Side-chain swaps in a minibinder directed at a glutaredoxin family protein

The target was a glutaredoxin family protein from a Planctomycetia bacterium.

Target sequence: MVSRLTLYTRAGCHLCEQIEDLVATHAASCRLVDVDADTATRENFGLRVPVLTCGEAVLLEGRIEERELLAVLKSLR

Starting binder sequence: SDEEELIEFFVEKLRNQFREAEGVDRETLRRRFREFLRRNPELLEAYREWRRARGGSEEAYKRLARLMNRGFDEFLEELRQ

The predicted pose of the binder on its target:
Amino acid sequence: MVSRLTLYTRAGCHLCEQIEDLVATHAASCRLVDVDADTATRENFGLRVPVLTCGEAVLLEGRIEERELLAVLKSLR
Amino acid sequence: SDEEELIEFFVEKLRNQFREAEGVDRETLRRRFREFLRRNPELLEAYREWRRARGGSEEAYKRLARLMNRGFDEFLEELRQ
């Protein structure tokens, strides 16, 4: 479950940078995807960054607090 | 109003997600976005359609996203000059 985590992000996005730091600390195996790297990803997630997914399921998006992230990670164990 | 809501939605996204815009005066961004809306009237209609769908239309969301992204690209190009 945790190995399928993806964080959709954008450089220069304040909320994204905050979550990237938390993910590096608490879920280092999470893949980071730049939403501006291709058109389809930008259309699907560009307005919504940051977006944390497990597989195709959106777990959290937007203004994500540390407590929310930790709770979600715990539920995936 | 729907138009004012869209303006705030765009300005907040632009300022929060793109480093180039983070220090730009909010009234300047609002004024320029109103001009963009006049040139791109379909954007307000896309916003209204997305609102009416209440999250139930992926097509409405993607149409809105494409038009919003066009606006972001235009503003960012101008800010880099």

Nothing was measured experimentally; all structures and binding effects were computational predictions.

1. The Y61F+R66P+N69R variant was predicted to be a far worse binder than the starting design, which served as the initial reference. In binder helix 5, Y61 had rested against target N44, L47 and R48, R66 had formed a salt bridge with target E43, and N69 had contacted target R42. The variant could not be placed reliably. Proline removes the charge and may have distorted the helix, although its effect was not isolated.

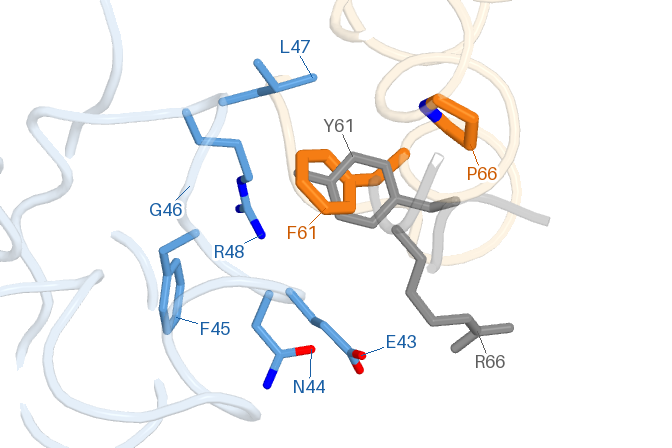
Y61F and R66P near target E43, N44, L47 and R48, with old side chains in gray, new ones in orange and target residues in blue. Dashes in these pictures mark polar contacts in a single prediction; a bond that most other predictions lack is treated as absent in the text.

2. With F18I+R19K+F72R in place, the binder was predicted to underperform the reference by a wide margin. Binder F18 had lain against target R10, R19 had paired with target E17, and F72 had contacted target L47. No dependable complex emerged. Putting a charged arginine where a phenyl ring had met the target's leucine was one plausible cost.

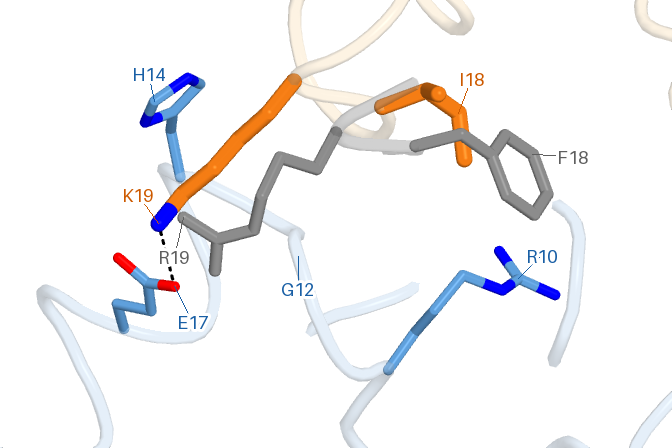
R19K and F18I beside target R10, G12, H14 and E17.

3. In the modelled complex, F18N+R19K+Y61Q was a strongly affinity-reducing change. The binder lost the aromatic rings that had met target R10 and the patch around target L47, and its position became uncertain. Smaller polar amides may have covered these surfaces poorly, but R19K, shared with the previous variant, could also have contributed.

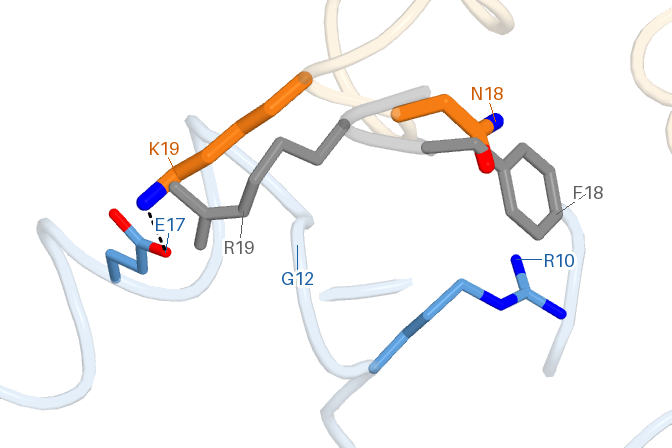
R19K and F18N with target R10, G12 and E17.

4. The N16D+F72I variant was a better predicted binder than the reference and replaced it. Binder D16 kept the backbone hydrogen bond to target H14 while adding contact with target L15 and a salt bridge to target R63. Binder I72 only grazed target R42 and L47. Elsewhere, binder R19 gained a backbone bond to target G12, and packing against target L47 was gained by K13 but lost by Y61 and A65. The new charge pair seemed the likeliest benefit, though the swaps were not separated.

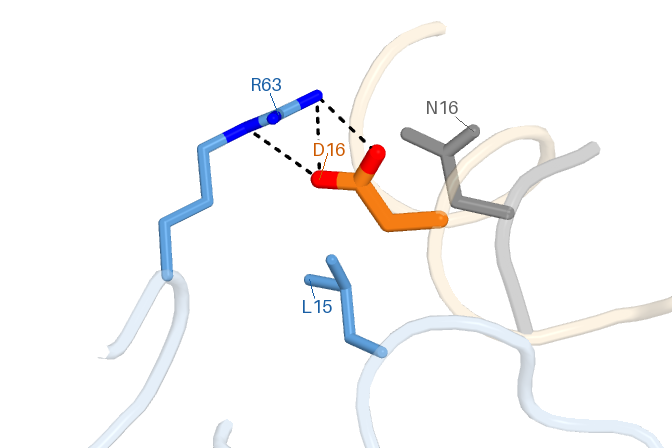
N16D alongside target L15 and R63.

5. With K13L+Q17M+A65M in place, predicted binding fell far below the reference. Binder K13 and Q17 had both hydrogen-bonded to the backbone of target L47, Q17 had also bonded to target R10, and A65 had sat against target E43. The variant had no trustworthy placement. Leucine and methionine cannot reproduce those polar side-chain bonds, and extra bulk at binder position 65 may have compounded the loss.

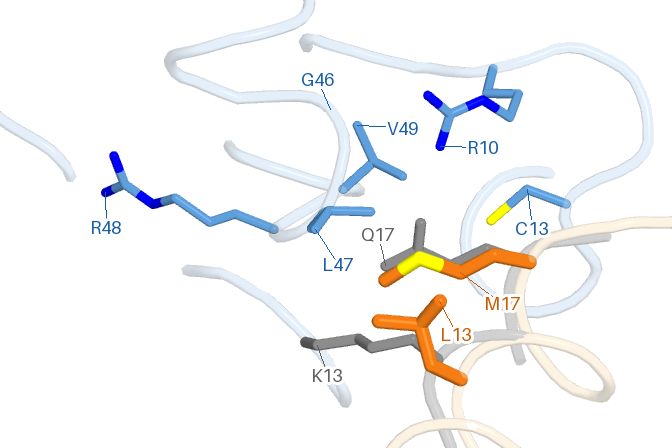
Q17M and K13L near target R10, C13, L47 and V49.

6. F18Y+R19N+Y61F was computed to be an affinity-enhancing change, and all three swaps entered the reference. Binder Y18 stayed against target R10 and added a hydrogen bond to it. Binder N19 gave up the salt bridge to target E17 but settled against target G12, C13 and H14, adding bonds to the G12 and H14 backbone. Binder F61 packed against target L47 and R48, which Y61 had by then only brushed, while Q17 and A65 also gained packing with that leucine. A short amide appeared to suit the target's exposed backbone, but no swap could be credited alone.

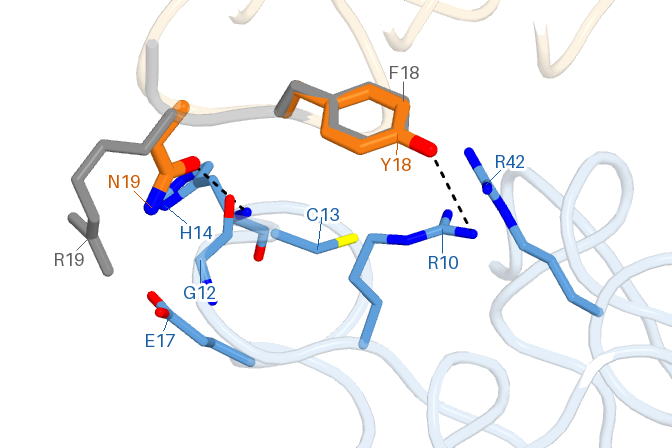
R19N and F18Y with target R10, G12, C13, H14 and E17.

7. The K13L+A65L variant was predicted to bind less well than the reference. Binder L13 still touched target L47 but lacked lysine's bond to its backbone, and L65 met target R48 instead of E43 and L47. Binder Q17 lost its bond to target L47 and its packing with V49, and binder F61 lost its packing with L47. The larger residue at 65 may have shifted the helix, and new contacts from binder N69 evidently did not compensate.

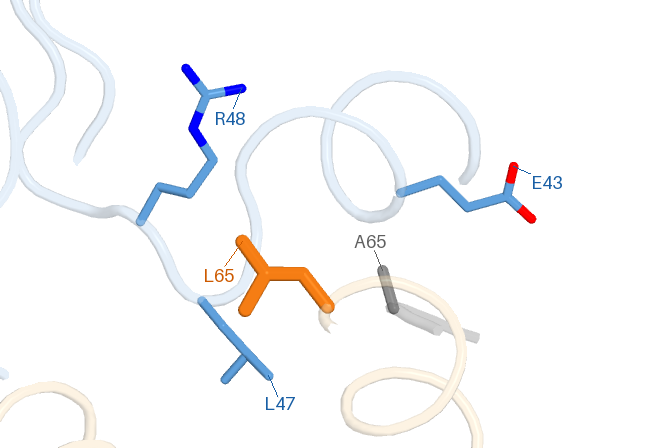
A65L beside target E43, L47 and R48.

8. With E22L in place, the design was predicted to outbind the reference, and the swap was carried forward. Binder E22 had been making only marginal contact with target H14, whereas L22 packed against it. A nonpolar side chain probably suited the histidine ring better than a loosely engaged carboxylate. A salt bridge also appeared between binder E12 and target R63, so part of this single swap's benefit may have been indirect.

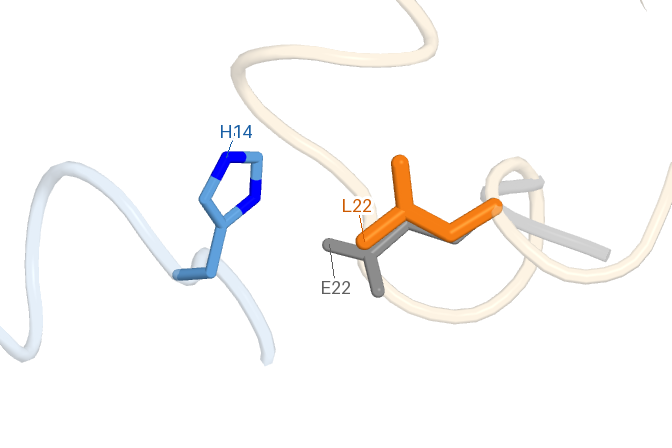
E22L next to target H14.

9. For the modelled complex, Q17M+D73R reduced affinity sharply relative to the reference. Binder M17 preserved packing with target L47 and V49 but lost glutamine's hydrogen bonds to their backbone and to target R10. Binder R73 put a positive charge near target R42, where aspartate had formed a salt bridge. Binder F61 and A65 also lost their packing with target L47. Missing bonds and charge repulsion were both credible causes.

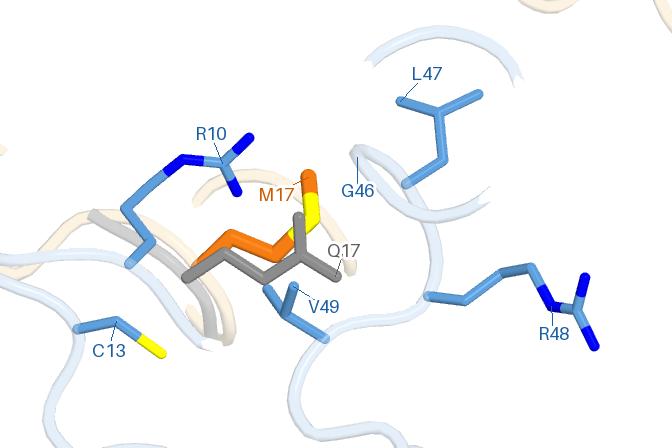
Q17M among target R10, C13, L47 and V49.

10. The D16Q+N19A+K62R variant was a much weaker predicted binder than the reference. Binder Q16 retained contact with target L15, but the salt bridges from positions 16 and 12 to target R63 both disappeared. Binder A19 kept only its main-chain bond and packing with target G12. Binder R62, like the lysine, scarcely reached target E43 and N44, which suggested that the losses at 16 and 19 mattered more.

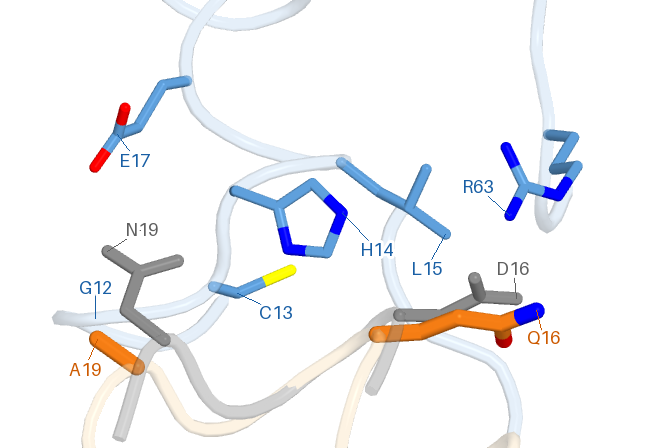
N19A and D16Q with target G12, C13, H14, L15 and R63.

11. With K13Y+D16Q+D73F in place, the binder was expected to fall well short of the reference. The swaps removed the lysine that bonded to the backbone of target L47 and the aspartates that paired with target R63 and R42. No reliable arrangement was obtained, perhaps because several separate polar anchors were lost at once.

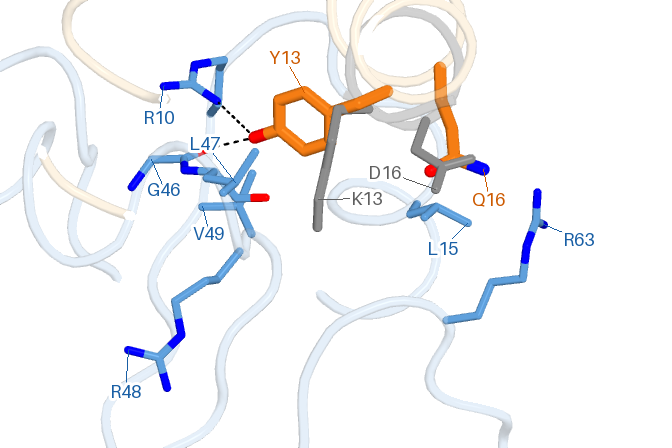
D16Q and K13Y near target L15, L47 and R63.

12. D73E was computed to be an affinity-reducing change relative to the reference. Binder E73 formed a salt bridge with target R42 just as D73 had, so the contacts did not explain the decline. Glutamate's extra methylene group may have made the pairing less favorable in geometry or more costly to hold in place.

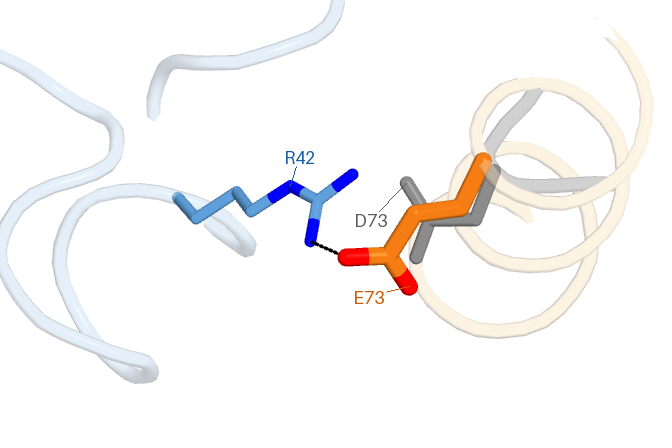
D73E beside target R42.

13. The E58R variant was predicted to be a far poorer binder than the reference. Binder E58 had only skimmed target N44, and the variant could not be positioned with confidence, leaving no contact-based explanation. Reversing a charge near a target surface that included R42 and R48 may have introduced longer-range repulsion.

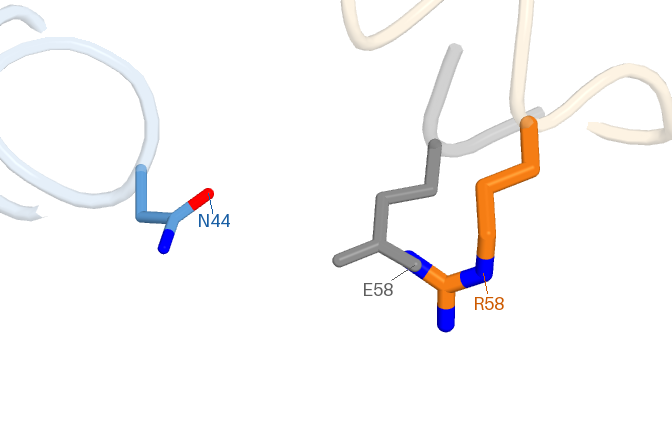
E58R near target N44, with the variant laid onto the earlier design's pose.

14. With Y18E+E58R in place, the binder was predicted to underperform the reference severely. Binder Y18 had supplied packing and a hydrogen bond to target R10, and the modelled complex was too uncertain to show whether glutamate could replace either. Because E58R alone had already caused a large decline, the effect of Y18E could not be judged.

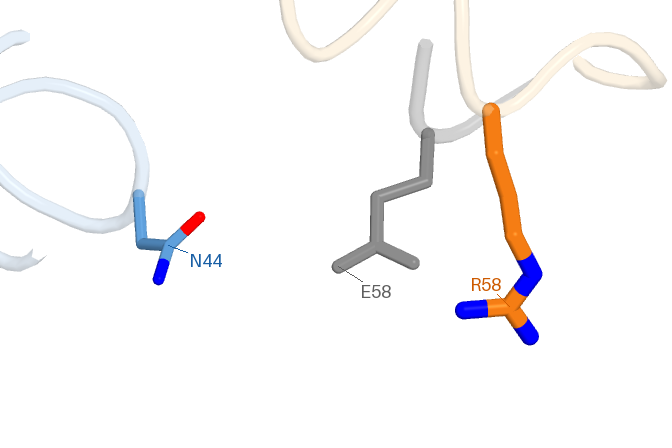
E58R and target N44, with this variant superimposed on the earlier design's pose.

15. E58D+K62A was affinity-neutral in the predictions, and the reference was retained. Binder D58 made no persistent target contact, while A62 brushed target E43 and lost lysine's faint contact with target N44. Both original side chains had been peripheral, which probably explained why shortening them was tolerated.

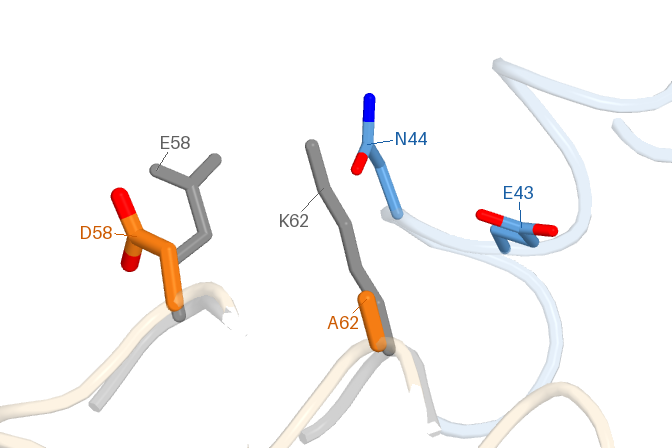
K62A and E58D alongside target E43 and N44.

16. The E58Q variant was predicted to be about as good a binder as the reference and was not adopted. Binder Q58 lost the glancing contact with target N44 and formed no lasting replacement. A negative charge therefore seemed unnecessary here, and the earlier penalty more likely arose from arginine's positive charge or size.

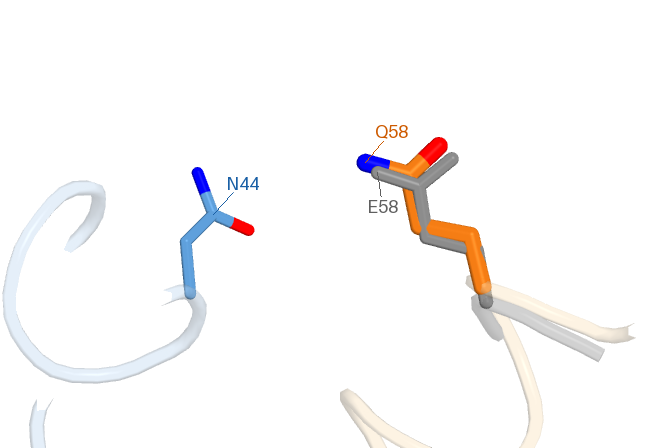
E58Q next to target N44.

17. With N19R+F61Y restoring two starting residues, the binder was expected to underperform the reference. Binder R19 recovered the salt bridge to target E17 but lost asparagine's side-chain bonds to the backbone of target G12 and H14. Binder Y61 only grazed target L47 and R48, and A65 lost its packing with that leucine, although D16 gained a backbone bond to target H14. Since binder Y18 remained, the result supported a contribution from N19, F61 or both.

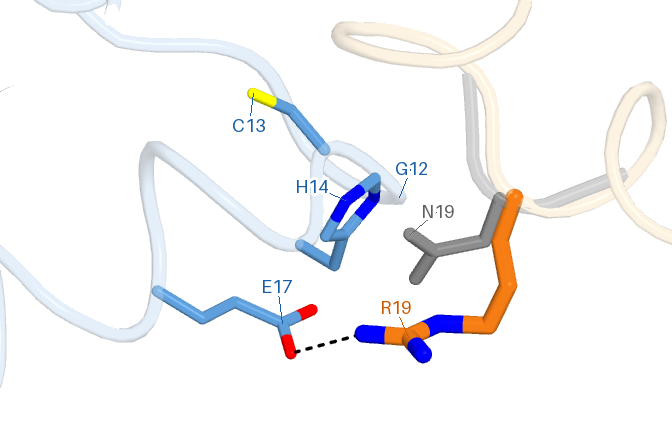
N19R with target G12, C13, H14 and E17.

18. In the computed complex, F61A+A65G lowered affinity greatly compared with the reference. Binder A61 no longer reached target L47 and R48, and G65 kept only a trace of contact with L47, where alanine had packed against both it and target E43. Binder N19 also lost a bond to the backbone of target G12. Removing nonpolar surface was the probable cost, and glycine may additionally have destabilized helix 5.

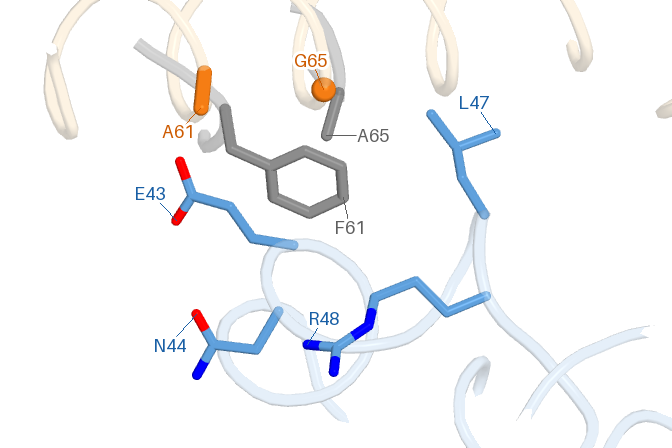
F61A and A65G near target E43, N44, L47 and R48.

19. The E12F+K13R+N69L variant was a far worse predicted binder than the reference. Binder F12 lay against target R63 without the former salt bridge, and R13, although still positive, lost the bond to the backbone of target L47. Binder L69 kept contact with target R42 and added L47, while binder F61 lost its packing there. The added nonpolar contacts apparently could not offset these losses, though the individual costs remained unresolved.

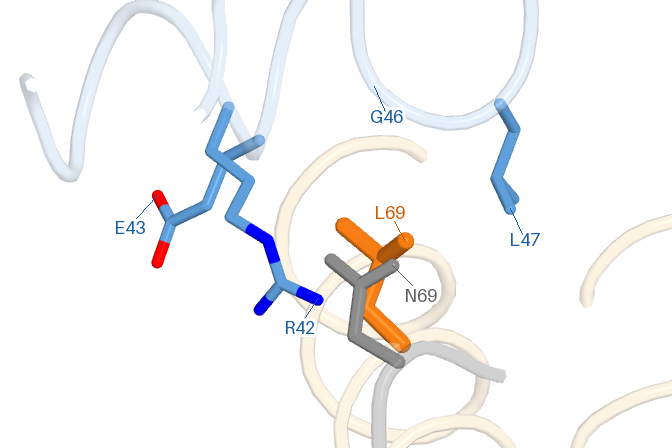
N69L beside target R42, E43, G46 and L47.

The best design overall was variant 8, which carried N16D+F18Y+R19N+E22L+Y61F+F72I. It was predicted to bind far better than the starting design, and its interface was modelled with confidence.

Final binder sequence: SDEEELIEFFVEKLRDQYNEALGVDRETLRRRFREFLRRNPELLEAYREWRRARGGSEEAFKRLARLMNRGIDEFLEELRQ

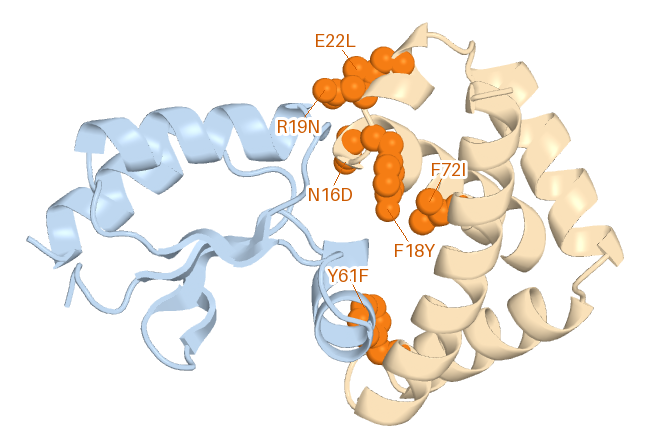
The whole final complex, with the target in pale blue, the binder in pale orange and side chains that differ from the start as orange spheres.

The predictions favored a binder that met the target's arginines with acids and its exposed backbone with hydrogen-bonding side chains. Binder E12 and D16 paired with target R63, and binder D73 with target R42, where aspartate was preferred to glutamate. Binder K13 and Q17 bonded to the backbone around target L47, and the short amide of binder N19 to that of target G12 and H14.

Packing was best supplied by binder Y18 against target R10, L22 against target H14, and F61 with a small A65 around target L47. Binder R66, M68 and N69 completed this face against target E43, L47 and R42, respectively. Of these preferences, only those at 22 and 73 rested on single swaps; the others were inferred from combined variants and contacts.

The predictions disfavored variants that replaced the polar anchors with hydrophobic residues, stripped away packing near target L47, or put proline or glycine in helix 5. Binder positions 58 and 62 tolerated some change, but arginine at 58 was strongly disfavored, as was the variant that set an arginine opposite target R42.